The target is a bacterial DUF309 domain-containing protein.

Target sequence: MSGMHPRLKDAVSLFNQQDYFTCHEILEEVWRESSTDDKHFYEGLIRLSTGLHLRFHRRIQQGAINLLTQGLMRLEQYQPTYLGVDVARLYKEIDEHLQNLKASKKDHPGFLERWRTPRIYLID

Starting minibinder: SLERLRRLLDDEDALPPGFEVVIWIILAVLDPDFAEGGDEDEEVDEDGLTAEQRRTLDYAREMAAYYLARFERAQQ

Predicted starting complex, target first:
């Protein structure tokens, strides 16, 4: 089985803790050390984490929309699972968040949005 | 600085993906061909930027400085 990079679990944990900047830094290290086939996957995750960082921590809406869209486009081919990640579930949660974000006029996240942030799920 | 960032984007495989994203964000704010949208009625600051455009530019400047510092340390 193609091995999951040992630091991917760390990146997932940080993503799920909403520490998107640190998650992105780890994902860049993983990307650098990854095979050509895996690089496109990590580029997708990097865009998702950066987009959520912009939305939740920098109050940047249009940049977040753009990056989440780009991230989903990169993840499309890796469904339903890849490298131990439940890509289908992540895709669905990000897409739902993205649709809500596009409908919003607010430059800051709402209470429900903060309670139901997208998560990355690992498959054993 | 803008021209330097554009040259970095032109280099094949020169940039980590996080840095590439930062450069595209900067270009989106500063390049009218990239920065479409925005309501004509939105308030702008003294530089002609909406509040969101100002926050985006500030973030991008911070991240560009971060990556440039990393680059300079790696060259020692």
């Amino acid at each position: 089985m193609s091995g999951m990079h040992p630091r991917l679990k760390d990146a997932v944990s940080l993503f799920n803790q909403q520490d998107y900047f640190t998650c992105h830094e780890i994902l860049e290290e993983v990307w650098r050390e990854s095979s050509t086939d895996d690089k496109h996957f990590y580029e997708g995750l990097i865009r998702l984490s950066t987009g959520l960082h912009l939305r939740f921590h920098r109050r940047i809406q249009q940049g977040a929309i753009n990056l989440l869209t780009q991230g989903l486009m990169r993840l499309e081919q890796y469904q339903p699972t890849y490298l131990g990640v439940d890509v289908a579930r992540l895709y669905k949660e990000i897409d739902e968040h993205l649709q809500n974000l596009k409908a919003s006029k607010k430059d800051h996240p709402g209470f429900l949005e903060r309670w139901r942030t997208p998560r990355i799920y690992l498959i054993d | 600085s803008l021209e330097r960032l554009r040259r970095l984007l032109d280099d094949e495989d020169a940039l980590p993906p996080g840095f590439e994203v930062v450069i595209w964000i900067i270009l989106a704010v500063l390049d009218p061909d990239f920065a479409e949208g925005g309501d004509e009625d939105e308030e702008v600051d003294e530089d002609g930027l909406t509040a969101e455009q100002r926050r985006t530019l500030d973030y991008a400047r911070e991240m560009a400085a971060y990556y440039l510092a990393r680059f300079e340390r790696a060259q020692q």

All structures and outcomes here were computed, not measured.

## Mutant 1: Glu52Leu/Tyr59Gly

The binder's Glu52 hydrogen-bonded to the target backbone at Gln61 and Gln62, while its Tyr59 lay against target His53, Leu54, Arg58 and Ile60. The mutant ranked far below the starting design, the first incumbent, and had no reliable pose. Leucine cannot make side-chain hydrogen bonds, and glycine removes packing and weakens helices, so either could have been responsible.

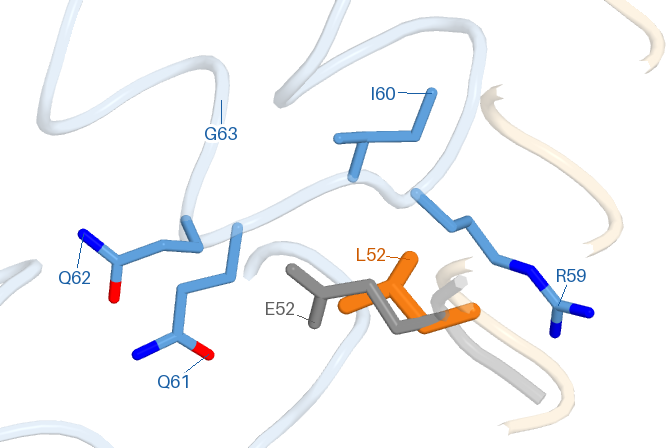
Glu52Leu overlaid on the incumbent's pose, with the old side chain gray, the new one orange and target Arg59 to Gly63 blue. The close-ups each come from a single predicted structure, whose polar contacts are dashed; a bond that most other predictions lack is treated as absent in the text.

## Mutant 2: Pro16Val/Gly18Glu/Thr56Pro

In a binder loop, Pro16 grazed target Glu28 and the Gly18 backbone hydrogen-bonded to it. Binder Thr56 touched target Ile60. The calculation disfavored this mutant and could not place it confidently. Charge repulsion from Glu28 and a proline inside helix 3 were both plausible causes.

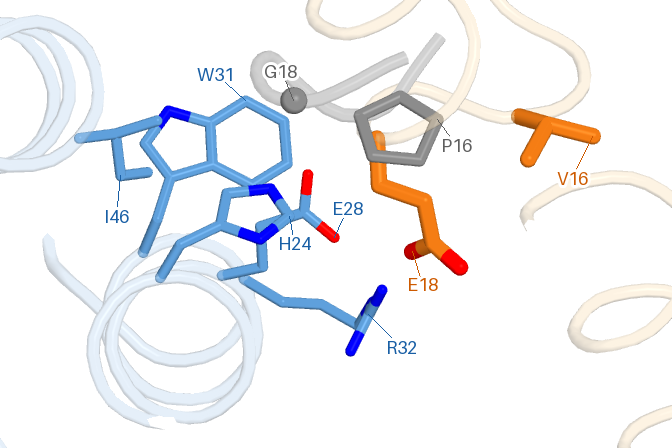
Gly18Glu and Pro16Val overlaid on the incumbent's pose, near target Glu28 and Trp31.

## Mutant 3: Val21Leu/Tyr59Ser/Tyr67Leu

Besides Tyr59, this mutant replaced Val21, which contacted target Arg47 and Leu67, and Tyr67, which hydrogen-bonded to target His24 and Glu28. It came out far behind, with an uncertain pose. Losing both aromatic rings probably stripped away too much packing.

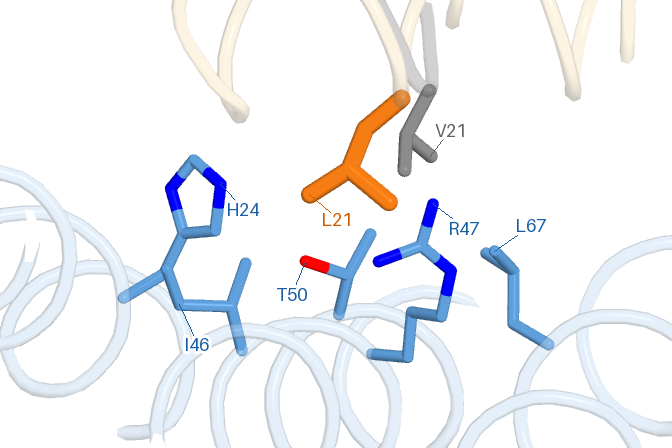
Val21Leu beside target Arg47, Thr50 and Leu67.

## Mutant 4: Pro17His/Phe19Trp/Tyr66Asp

Binder Pro17 nestled against target Trp31, Glu43 and Ile46, Phe19 brushed target Glu28, and Tyr66 met target Phe21 and Glu25. The mutant ranked lower. In a shifted pose, His17 kept only the Trp31 contact and Trp19 found no steady partner. Asp66 put a negative charge beside Glu25, likely turning a hydrogen bond into repulsion.

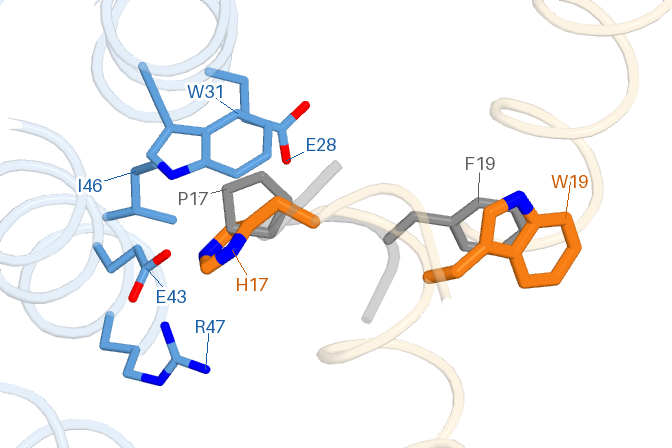
Pro17His and Phe19Trp with target Glu28, Trp31, Glu43 and Ile46.

## Mutant 5: Pro16His/Thr56Phe/Tyr67Ala

Binder Pro16 and Tyr67 both sat by target Glu28, and Thr56 rested on target Ile60. Replacing them put the design behind in the prediction. No dependable pose emerged, perhaps because alanine gave up the tyrosine's hydrogen bonds or phenylalanine fitted poorly at Ile60.

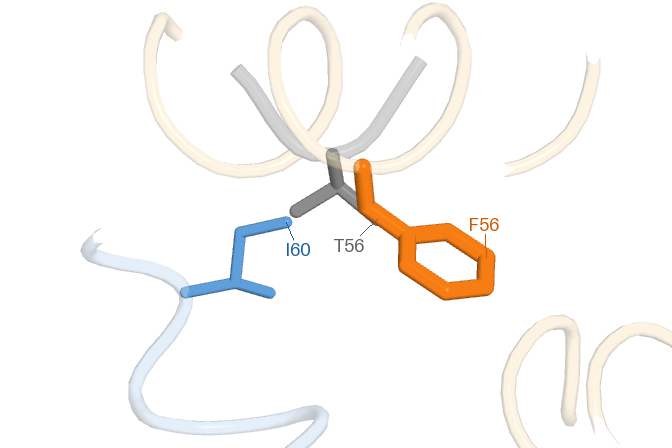
Thr56Phe next to target Ile60.

## Mutant 6: Pro16Asn/Gly18His/Glu62Arg

The loop facing target Glu28 changed again, along with binder Glu62, which formed a salt bridge with target Arg58. This combination ranked worse, and its placement was unclear. The new arginine may have repelled Arg58, and the loop may have needed glycine's small size or flexibility.

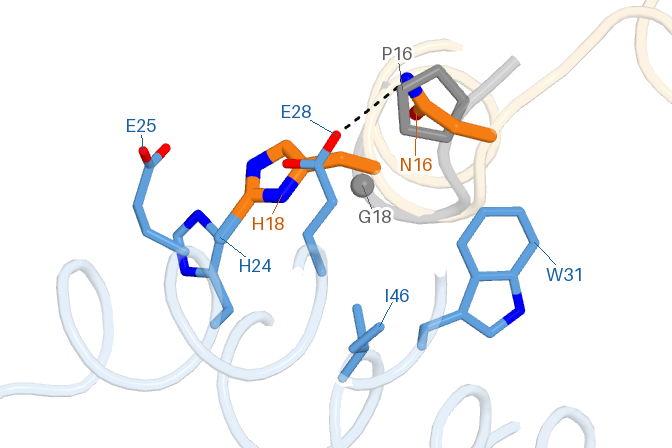
Gly18His and Pro16Asn near target His24, Glu28 and Trp31.

## Mutant 7: Glu20Ala/Arg55Tyr

Binder Glu20 scarcely reached target Arg47. Binder Arg55 paired with target Asp107 and bonded to the backbone of target Arg59, close to that residue's positive charge. The mutant was disfavored. Tyr55 hydrogen-bonded to target Arg58 and leaned on Ile60, but this apparently did not repay the lost Asp107 bridge and reduced packing by binder Glu52 and Tyr59.

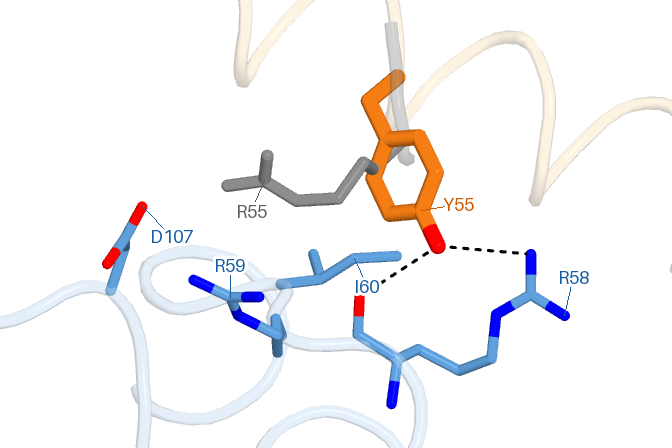
Arg55Tyr among target Arg58, Arg59, Ile60 and Asp107.

## Mutant 8: Pro17Ile/Glu52Asp/Arg55Trp

These mutations hit separate patches: binder Pro17 at target Trp31, and binder Glu52 and Arg55 along the target backbone around Ile60. The mutant ranked far worse and lacked a convincing pose. Aspartate may have been too short to reach that backbone, though its effect could not be separated from the others.

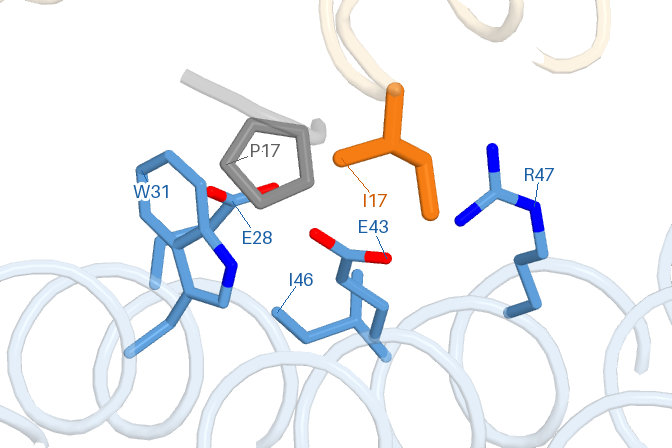
Pro17Ile with target Trp31, Glu43 and Ile46.

## Mutant 9: Tyr59Phe/Glu62Leu

Binder Tyr59 and Glu62 both engaged target Arg58, one through packing and the other through charge. The calculation strongly disfavored the change and left the pose unresolved. Removing a hydroxyl and a carboxylate together may have left the arginine with too few polar partners.

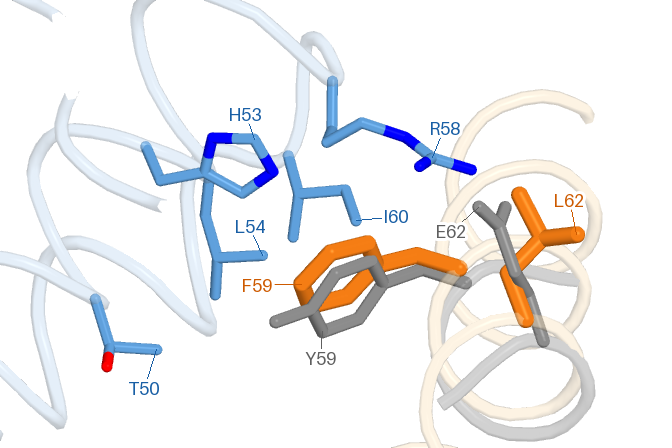
Tyr59Phe and Glu62Leu overlaid on the incumbent's pose, by target His53, Leu54 and Arg58.

## Mutant 10: Arg55Tyr/Glu62Asp

Binder Arg55 and Glu62 made salt bridges to target Asp107 and Arg58, respectively. This mutant ranked much lower, with no trustworthy pose. Tyrosine cannot make the first bridge, and the shorter acid may have strained the second.

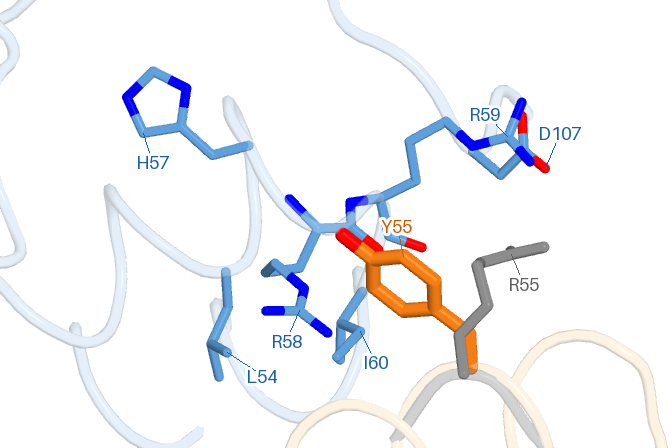
Arg55Tyr overlaid on the incumbent's pose, with target Arg58, Arg59 and Asp107.

## Mutant 11: Glu20Arg/Arg55Tyr

Arg55 again gave up its link to target Asp107, while binder Glu20, at the fringe of target Arg47, reversed its charge. The mutant came out ahead and became the incumbent.

Arg20 lay against target Trp31, and Tyr55 engaged target Arg58 and Ile60. The pose shifted, bringing binder Trp24 onto target Glu43 and Ile46 in place of binder Pro17. Only position 20 differed from mutant 7, so arginine outperformed alanine there, plausibly because a positive side chain suits an aromatic ring flanked by acids.

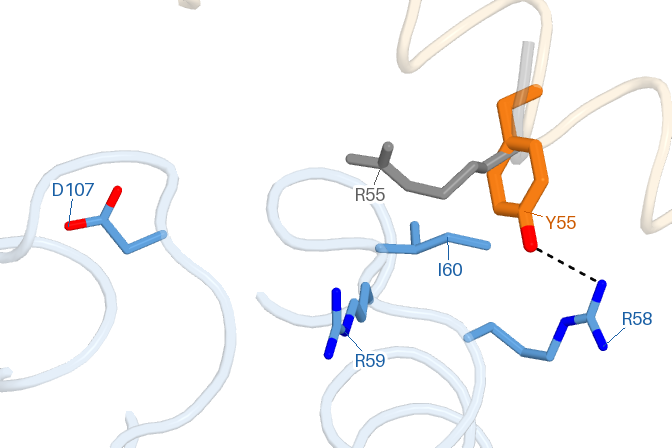
Arg55Tyr with target Arg58, Arg59, Ile60 and Asp107.

## Mutant 12: Trp24Met/Tyr55Arg/Phe71Tyr

In the new incumbent, Trp24 covered target Glu43, Ile46 and Arg47, Tyr55 bonded to target Arg58, and Phe71 had no lasting target contact. The mutant ranked worse. Met24 kept Ile46 and Arg47, Arg55 regained target Asp107, and Tyr71 stayed unengaged. These contacts did not clearly explain the drop.

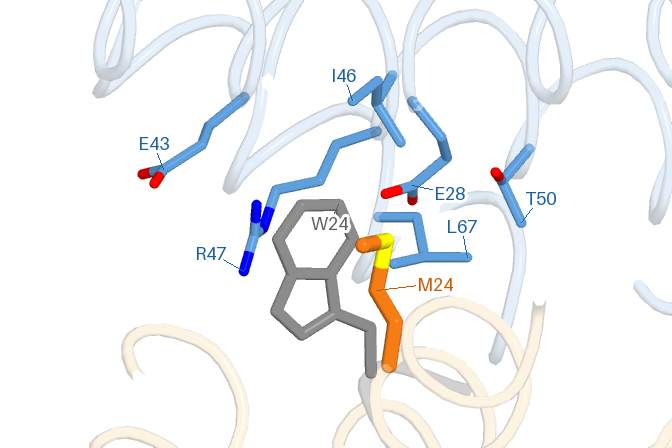
Trp24Met beside target Glu43, Ile46 and Arg47.

## Mutant 13: Gly18Ala/Tyr55Glu/Tyr59Lys

The binder's Gly18 backbone bonded to target Glu28, and its Tyr55 and Tyr59 to target Arg58 and His53. The prediction put this mutant far behind, without a settled pose. Losing both rings and placing lysine near Arg58 were likely costs.

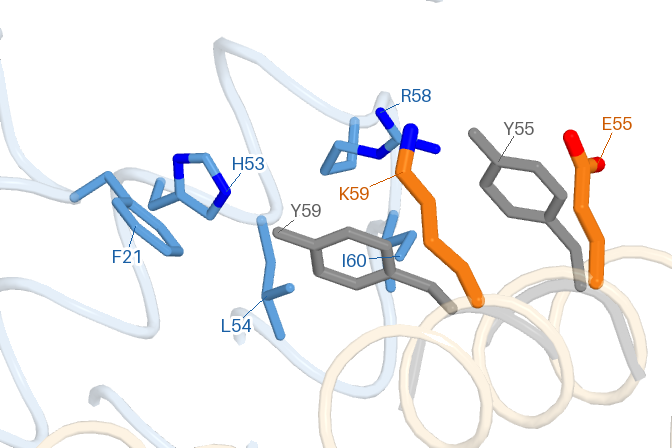
Tyr59Lys and Tyr55Glu overlaid on the incumbent's pose, near target His53, Arg58 and Ile60.

## Mutant 14: Leu15Gly/Thr56Leu/Tyr67Val

Binder Leu15 skimmed target Arg32, Thr56 touched target Ile60, and Tyr67 now hydrogen-bonded to target His24 and Glu25. The mutant was heavily disfavored and could not be positioned reliably. Valine lacks tyrosine's reach and hydroxyl, which may have contributed.

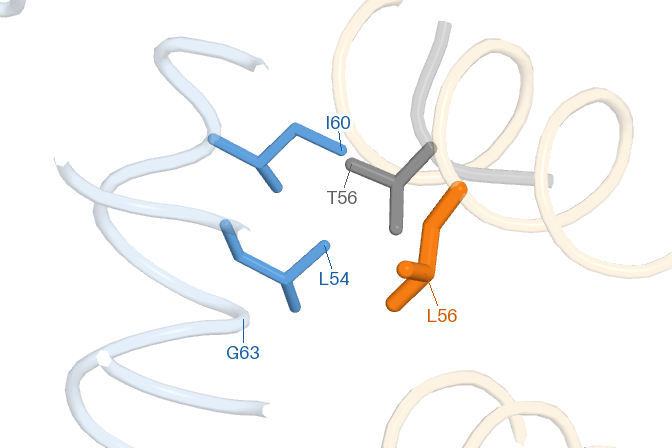
Thr56Leu with target Leu54, Ile60 and Gly63.

## Mutant 15: Pro17Leu/Ala28Arg/Arg70Phe

Binder Pro17 now only brushed target Glu28 and Arg32. Ala28 sat against target Asn66 and Leu67, and Arg70 formed a salt bridge with target Glu25. This mutant ranked far lower, its pose in doubt. Crowding at binder position 28 and the lost charge pair were possible reasons.

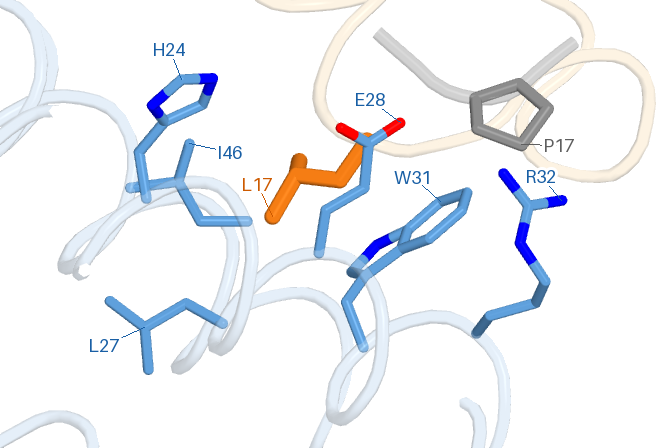
Pro17Leu overlaid on the incumbent's pose, by target Glu28, Trp31 and Arg32.

## Mutant 16: Val21Phe/Trp24Met/Phe34Asp

On binder helix 2, Val21 touched target His24 and Thr50, and Trp24 covered target Glu43, Ile46 and Arg47. In the following loop, Phe34 met target Asn66 and Gln70. The calculation favored this mutant, making it the incumbent.

Binder Phe21 kept valine's partners and added the target's own Phe21 and His53. Met24 spanned target Ile46, Arg47, Thr50 and Leu67, while Asp34 hydrogen-bonded to Gln70. A larger ring beside a flexible methionine may have filled this surface better. No single mutation could be credited, and Met24 had also appeared in the lower-ranked mutant 12.

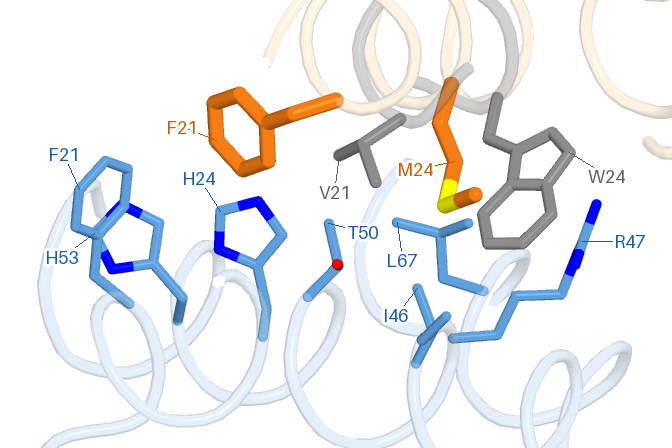
Trp24Met and Val21Phe with target Phe21, His24, Ile46, Thr50, His53 and Leu67.

## Mutant 17: Ala28Ser/Ala35Leu/Tyr59Phe

Binder Ala28 fitted against target Gly63 and Leu67, Ala35 grazed target Asn66, and Tyr59 hydrogen-bonded to target His53. The mutant came out behind. Ser28 lost the Gly63 contact, Leu35 added nothing, and Phe59 lay on target Leu54 and Arg58 without bonding to His53. The missing hydroxyl may have mattered, as in mutant 9.

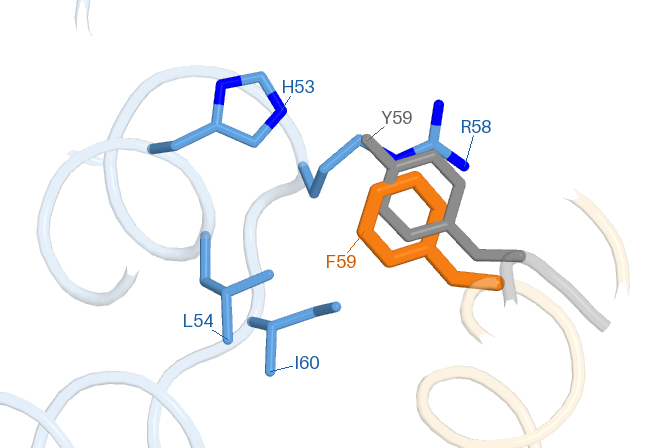
Tyr59Phe among target His53, Leu54, Arg58 and Ile60.

## What the predictions favor

The best design was mutant 16, which carried Glu20Arg/Val21Phe/Trp24Met/Phe34Asp/Arg55Tyr. It ranked far higher than the start and had a confidently predicted interface.

Final sequence: SLERLRRLLDDEDALPPGFRFVIMIILAVLDPDDAEGGDEDEEVDEDGLTAEQRYTLDYAREMAAYYLARFERAQQ

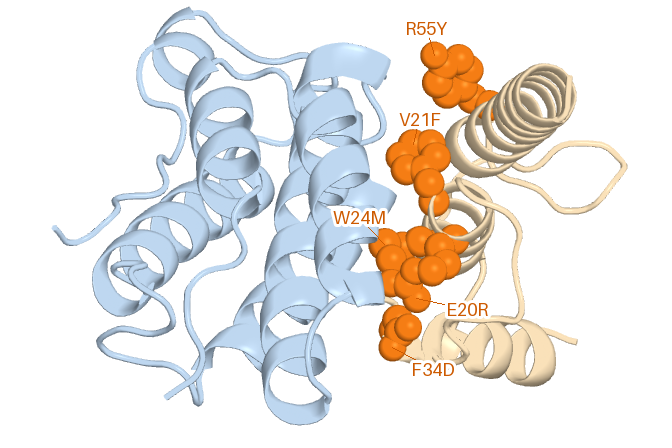
The final complex, with the target pale blue, the binder pale orange and the changed side chains as orange spheres.

On binder helix 2, the predictions favor a hydrophobic face: an aromatic ring at 21 against target Phe21, His24 and His53, paired with methionine at 24 across target Ile46, Thr50 and Leu67, and a small alanine at 28. Arginine at 20 suits target Trp31 and Glu28, and aspartate at loop position 34 offers target Gln70 a polar partner.

On helix 3, they favor glutamate at 52 for the target backbone at Gln61 to Gly63, and threonine at 56 against target Ile60. Tyrosines at 55, 59 and 67 combine packing with hydrogen bonds to target Arg58, His53 and Glu25, respectively, and arginine at 70 complements Glu25.

The changes to avoid are replacing binder Gly18, Tyr59 or Tyr67, putting glycine or proline into helix 3, and bringing like charges near target Glu25, Glu28 or Arg58. Each appeared only alongside other mutations, so these cautions remain inferences.